The target is a nucleotidyltransferase domain protein from Chloroflexota, and the binder is a nanobody. Their interface poses a mixed chemical problem. One part of the target site is a strand, K101 to R106, whose backbone can pair with a binder loop. Beside it lies a helix whose greasy residues L9, L13 and I17 are interspersed with the charged E6, E10 and R14. Past the strand come H107, E109 and M111. A binder must therefore cover oil, match charge and satisfy backbone groups all at once. The complexes described here, and the verdicts on them, were computed rather than measured, so real binding remains unknown.

Target sequence: MTTEREAQLEALLRTLIERVKPEKVVLFGSYADDTATPQSDIDLLVILESDLRRDRRQEMISRALRPRRVPVDILAYTPAEVETCMANPASFVRHILTTGKIIYERHTERMVGESMG

Starting nanobody: QVQLVESGGGSVQAGGSLRLSCVASGDTFRLLLMGWFRQAPGKEREGVAALDTRSGSTYYADSVKGRFTVSLDNAKNTVYLQMNSLKPEDTALYYCAAAENFTYFPLDPGFYEYWGQGTQVTVSA

Co-folded model of the target and the binder:
Amino acid sequence: MTTEREAQLEALLRTLIERVKPEKVVLFGSYADDTATPQSDIDLLVILESDLRRDRRQEMISRALRPRRVPVDILAYTPAEVETCMANPASFVRHILTTGKIIYERHTERMVGESMG
Amino acid sequence: QVQLVESGGGSVQAGGSLRLSCVASGDTFRLLLMGWFRQAPGKEREGVAALDTRSGSTYYADSVKGRFTVSLDNAKNTVYLQMNSLKPEDTALYYCAAAENFTYFPLDPGFYEYWGQGTQVTVSA
Repeated sequence: MTTEREAQLEALLRTLIERVKPEKVVLFGSYADDTATPQSDIDLLVILESDLRRDRRQEMISRALRPRRVPVDILAYTPAEVETCMANPASFVRHILTTGKIIYERHTERMVGESMG
Repeated sequence: QVQLVESGGGSVQAGGSLRLSCVASGDTFRLLLMGWFRQAPGKEREGVAALDTRSGSTYYADSVKGRFTVSLDNAKNTVYLQMNSLKPEDTALYYCAAAENFTYFPLDPGFYEYWGQGTQVTVSA
């Protein structure tokens, strides 16, 4: 990934964290496997708690990332939905989580005992 | 809340060494990243070194690789920056920082939530 594209991804991530407050963000597709071209989308799986339907979550996140200079594709799943997807070997979300690059992860109560103290 | 207190700054001649310490107190079990940043007069704050508190993975700016080492003592809730082969361009106010989140960009100060007051390092020719 080029320095310019890393800077674009870094700026998007800052905006995403500030406005959406996700639990985890996973980069996948051509940016994650270093095959991106100048015309490639940034593909993100965003994991967050939400009471919205998935299409509404994805719309909300897409609006929160405007304005932007690079195309971004958003998949937005809750932790419970991810758990269901992980049980299915054919799930695309499972594939993303096993082959993608975690670029952000927020601390949760399940991480007790893993911190500095 | 987490509080960070730096120490170990001072004046040293080029080629010398210093060790900075940062003691974390409060809800430190929530911290996933700890890092060192610096700011020279007239320049923006820049990342120097960072550490993932779970894996122990370390990250360094290119300008300090091979000369600086970041480490963590969990028993003392203390992160260290060992600075060897110091150069005049290392002169800056050094800050300890920490975050409750992991990020792929651990040297970007914008991802850090907690900051110390800073400790001055001055390297003379």

Numbering is sequential along each chain, not an antibody scheme. At the start, the nanobody's long CDR3 did most of the work. F102 and Y104 paired with the target strand through their backbones, F105 and F111 covered the helix, and D108 formed a salt bridge with target R14. CDR1 and CDR2 reached the H107 side. The starting design was the first incumbent.

The first candidate carried L32I/F102P. In CDR1, L32 packed against target H107 and M111; in CDR3, the backbone of F102 hydrogen-bonded with that of E105. The modelled interface deteriorated sharply, and the incumbent stayed. No trustworthy arrangement was predicted, so the new contacts can't be read. Proline lacks the backbone N–H that strand pairing often uses, a plausible cause, though L32I changed too.

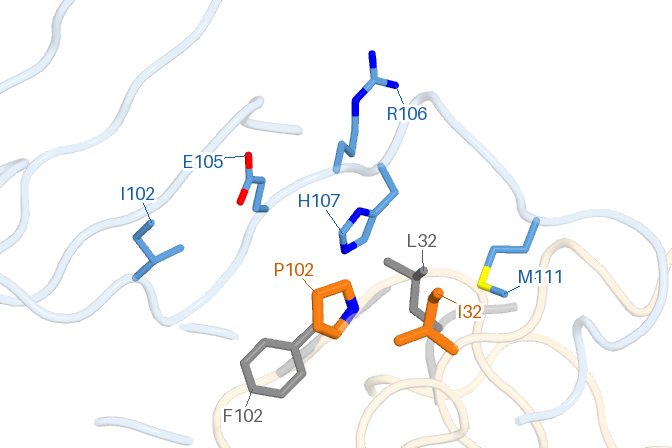
Close-up of L32I/F102P with target residues I102, E105, R106, H107 and M111 in blue, the old side chains in gray and the new ones in orange. These views use one predicted model apiece and draw its polar contacts as dashes; the discussion ignores those that don't recur across predictions.

The next candidate had one substitution, D108Y. D108, in CDR3, formed a salt bridge with target R14 while sitting against E10, an uncomfortable neighbour of like charge. The modelled interface deteriorated sharply again, leaving the incumbent in place. The prediction gave no dependable pose. Tyrosine relieves the clash of charges with E10 but cannot pair ionically with R14, which may be the greater loss.

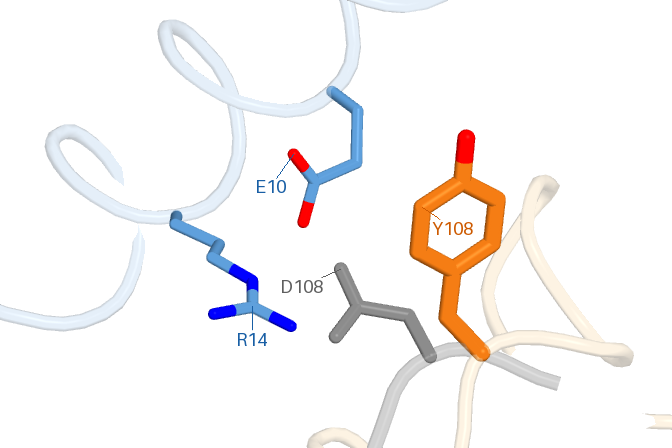
Close-up of D108Y beside target residues E10 and R14.

L32A/F105Q came next. L32 still covered H107 and M111, while F105 lay across L9, E10 and L13 on the target helix. This candidate also fell far behind in the modelled interface, and the incumbent was kept. Its contacts could not be read with confidence. Both substitutions remove greasy surface, and glutamine puts a polar group where F105 had met two leucines; either could have contributed.

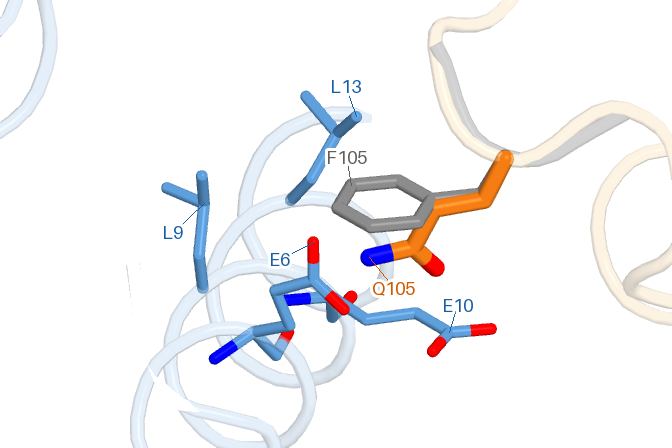
Close-up of F105Q, laid onto the earlier design's pose, with target residues E6, L9, E10 and L13.

L31M altered a CDR1 residue with no steady contact with the target. The modelled interface was essentially unchanged, so the incumbent remained. M31 made no steady contact either. Elsewhere, N101 gained a hydrogen bond to the backbone of H107 and F102 packed on I102 and I103, but the backbone bond between E100 and H107 and the bond from T103 to the backbone of I103 disappeared. Swapping one greasy side chain for another away from the interface would be expected to matter little.

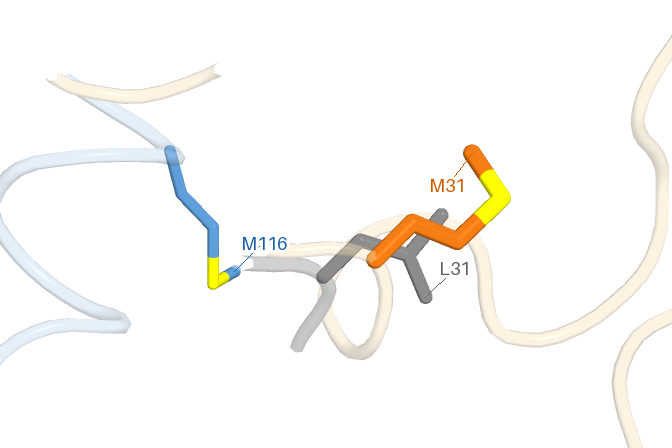
Close-up of L31M with target residue M116.

R54P/N101Q touched two loops. R54, in CDR2, formed a salt bridge with target E105 and packed on M111; N101, in CDR3, hydrogen-bonded to target Y104 and packed on Y104 and R106. The modelled interface held level, and the incumbent was retained. P54 touched nothing steadily, while Q101 kept its bond to Y104 and its packing there but lost R106. The T103 bond to the I103 backbone also went. The contacts do not explain why these losses cost so little.

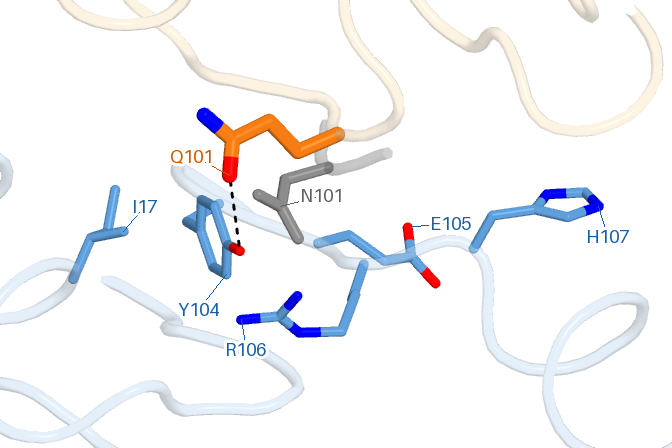
Close-up of N101Q with target residues I17, Y104, E105, R106 and H107.

T28R/F105L paired a CDR1 position without steady contact with F105, the aromatic cover over L9, E10 and L13. The modelled interface deteriorated sharply, and nothing was carried forward. No reliable pose emerged. Leucine is greasy but smaller than phenylalanine and lacks its flat ring, so the helix may have been covered less well; T28R cannot be excluded as a cause.

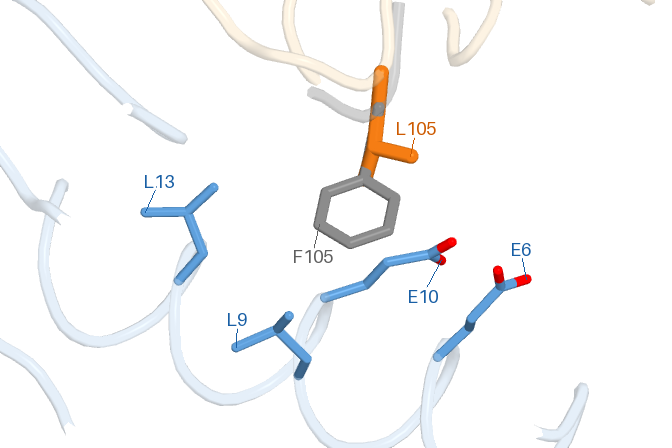
Close-up of F105L with target residues E6, L9, E10 and L13.

R54I/E100N again removed the arginine that paired with E105, and also changed E100, whose backbone hydrogen-bonded with that of H107. The modelled interface deteriorated, and the incumbent stood. The new contacts were too uncertain to interpret. Both substitutions discard a charge, but the pair cannot show which one mattered.

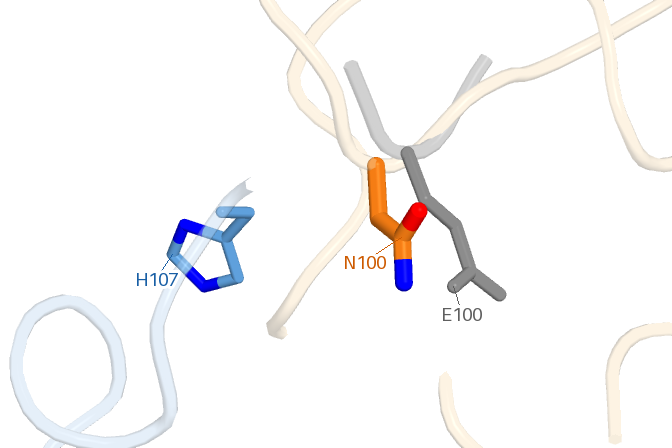
Close-up of E100N with target residue H107.

Y104M changed the middle of CDR3. Binder Y104 hydrogen-bonded to target K101, packed on K101 and I103, and paired with I103 through its backbone. The modelled interface improved, and M104 was carried forward in a new incumbent. M104 kept the packing and the backbone pairing, losing only the bond to K101, while F102 gained packing on I102. The tyrosine's polar bond was apparently dispensable here.

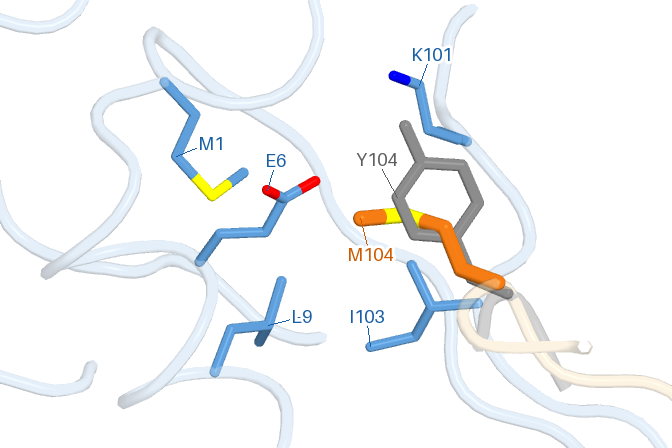
Close-up of Y104M with target residues M1, E6, L9, K101 and I103.

L32K/R54Q was tested on that new incumbent. L32 now packed on R106, H107 and M111, and R54 still paired with E105. The modelled interface deteriorated, so both substitutions were dropped. Neither K32 nor Q54 made steady contact. R30 gained a salt bridge with E109, but the E100 backbone bond to H107 and the T103 bond to I103 were lost. A lysine facing positively charged R106 and a glutamine unable to pair ionically with E105 are both plausible liabilities.

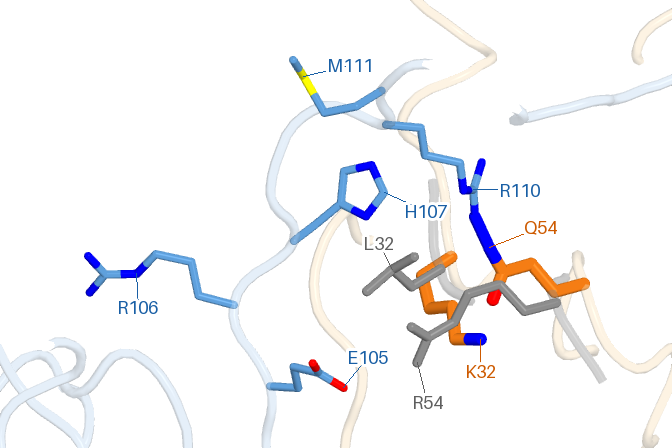
Close-up of L32K/R54Q with target residues E105, R106, H107, R110 and M111.

D108S returned to the acid between E10 and R14, this time with a small polar replacement and no second substitution. The modelled interface deteriorated, and D108 remained in the incumbent. S108 hydrogen-bonded to E10 but gave up the salt bridge with R14; the R54–E105 salt bridge vanished as well. Gaining a bond to E10 evidently did not make up for the missing negative charge.

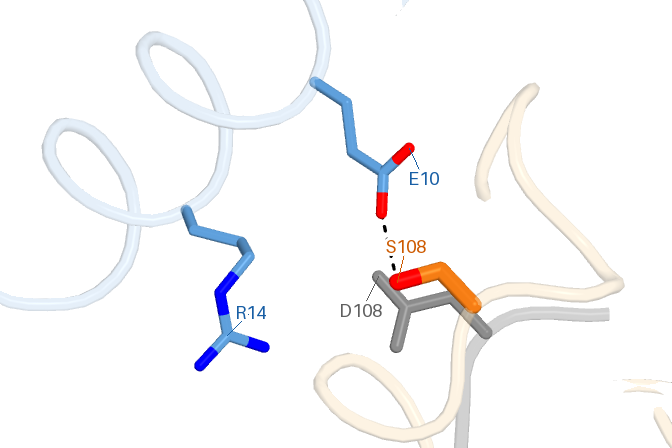
Close-up of D108S with target residues E10 and R14.

N101Y/F102W enlarged two neighbours in CDR3. N101 packed on target Y104 and R106; F102 packed on I102 and paired with E105 through its backbone. The modelled interface improved greatly, and both substitutions entered the incumbent. Y101 added contact with I17, and W102 added I103 while keeping the backbone pairing. More aromatic surface over greasy residues is a likely reason, but the two contributions were not separated.

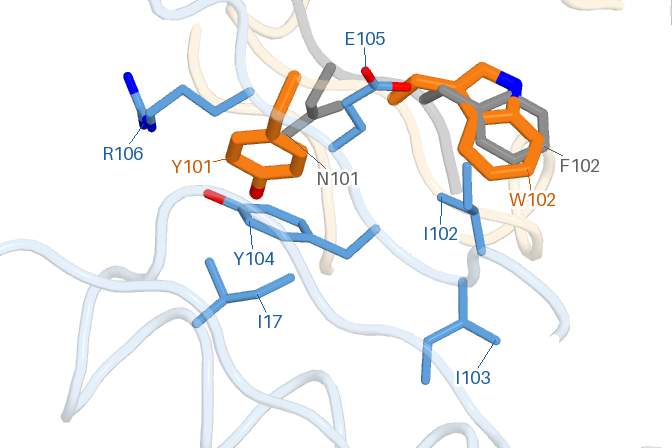
Close-up of N101Y/F102W with target residues I17, I102, I103, Y104, E105 and R106.

Y101F/F105L removed the hydroxyl from Y101, which packed on I17, Y104 and R106, and shortened F105, which now covered E6, L9, E10 and L13. The modelled interface deteriorated sharply, and the incumbent was unchanged. With no dependable pose, the contacts cannot apportion blame. Loss of the ring at 105 is one plausible cause.

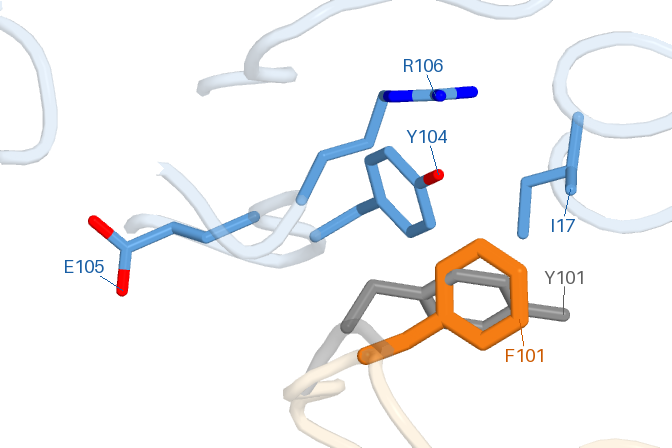
Close-up of Y101F with target residues I17, Y104, E105 and R106.

D27Y/F111N joined a CDR1 residue without steady contact to F111, whose ring packed on E10, L13, R14 and I17. The modelled interface deteriorated sharply, and neither substitution was kept. Y27 still found no steady partner, and N111 retained only I17. Asparagine is smaller and polar, a poor substitute for an aromatic ring on this greasy patch.

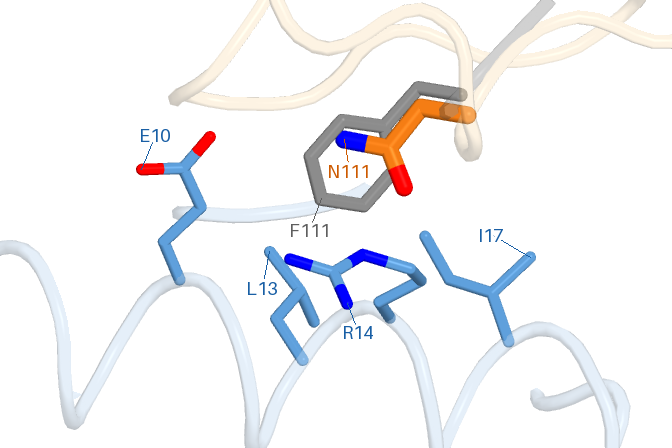
Close-up of F111N, from the candidate with D27Y, with target residues E10, L13, R14 and I17.

F29L/F111N put the same asparagine beside a different CDR1 change; F29 had no steady target contact. The modelled interface deteriorated, and the incumbent survived. L29 only grazed H107, and N111 had just marginal contact with R14 and I17. The thinner packing at 111 again offers a reasonable explanation.

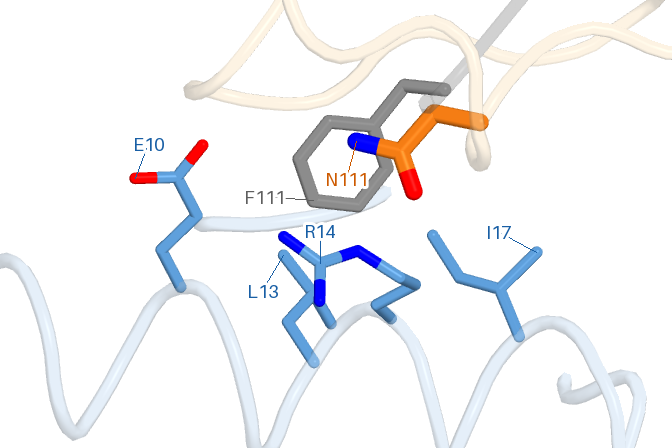
Close-up of F111N, from the candidate with F29L, with target residues E10, L13, R14 and I17.

Y101A/M104R revisited two altered positions. Y101 packed on I17, Y104 and R106; M104 packed on K101 and I103 and paired with I103 through its backbone. The modelled interface improved, and both substitutions were carried forward. A101 kept Y104 and R106 but lost I17. R104 formed a salt bridge with target E6 while keeping its backbone pairing and its packing on I103. That new match of opposite charges may explain the gain, though Y101A was not tested alone.

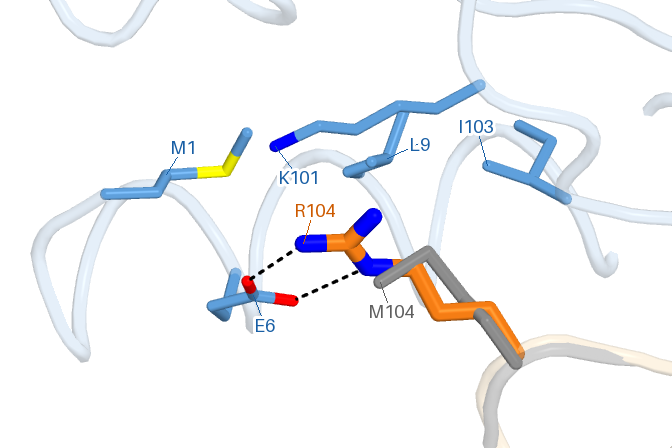
Close-up of M104R with target residues M1, E6, L9, K101 and I103.

T103L/D108N replaced T103, which hydrogen-bonded to the backbone of I103, and D108, still paired with R14. The modelled interface deteriorated sharply, and the incumbent was kept. L103 packed on target Y104, and N108 hydrogen-bonded to E10, but the R14 salt bridge was gone, as were those from E100 and E113 to R106. Leucine cannot replace threonine's hydrogen bond, nor asparagine the acid's charge; either loss may have contributed.

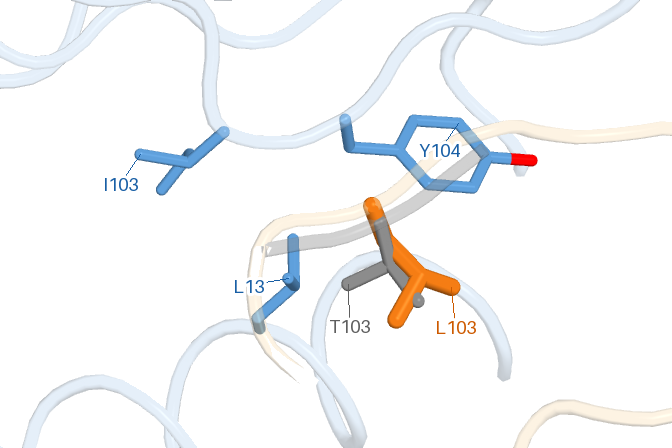
Close-up of T103L with target residues L13, I103 and Y104.

The overall best was therefore the candidate that introduced Y101A/M104R. Relative to the start it carries N101A/F102W/Y104R, and its modelled interface is greatly improved.

Final nanobody: QVQLVESGGGSVQAGGSLRLSCVASGDTFRLLLMGWFRQAPGKEREGVAALDTRSGSTYYADSVKGRFTVSLDNAKNTVYLQMNSLKPEDTALYYCAAAEAWTRFPLDPGFYEYWGQGTQVTVSA

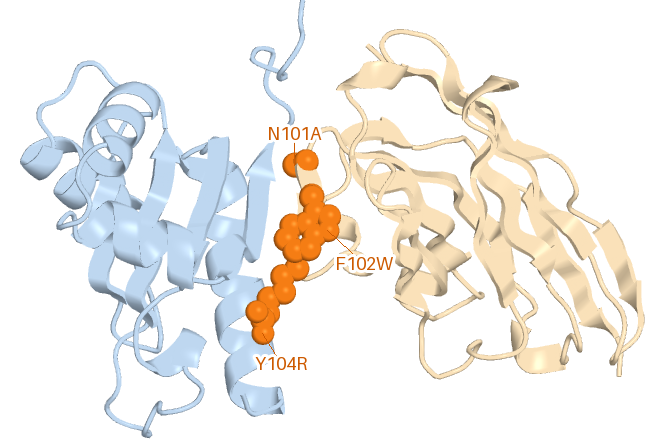
The whole final complex, with the target in pale blue, the binder in pale orange and the side chains that differ from the start as orange spheres.

For this target, the predictions favor a CDR3 that pairs with the strand through its backbone while its side chains divide the remaining work. Position 102 suits a broad aromatic: tryptophan arrived with a large gain, though alongside N101Y, and proline is best avoided. Position 104 accepted tyrosine, methionine and arginine, all with the backbone pairing intact; arginine adds a predicted salt bridge with E6. Position 101 is forgiving, since even alanine fitted within an improved design.

Against the helix, positions 105 and 111 call for phenylalanine. Glutamine and leucine at 105, and asparagine at 111, appeared only in weaker candidates, always with a second substitution. Position 108 wants aspartate to pair with R14, despite the nearby E10: tyrosine and serine each failed to match it when tested alone. Threonine at 103 also looks worth keeping, though leucine was tried only together with D108N.

The edge near H107 is less settled. Leucine at 32 and arginine at 54 remain sensible choices, but every replacement came in a pair, and R54P/N101Q cost nothing noticeable. The broad advice is to keep the aromatic cover on the helix, place charges opposite their partners, and avoid trading either for small or neutral polar side chains.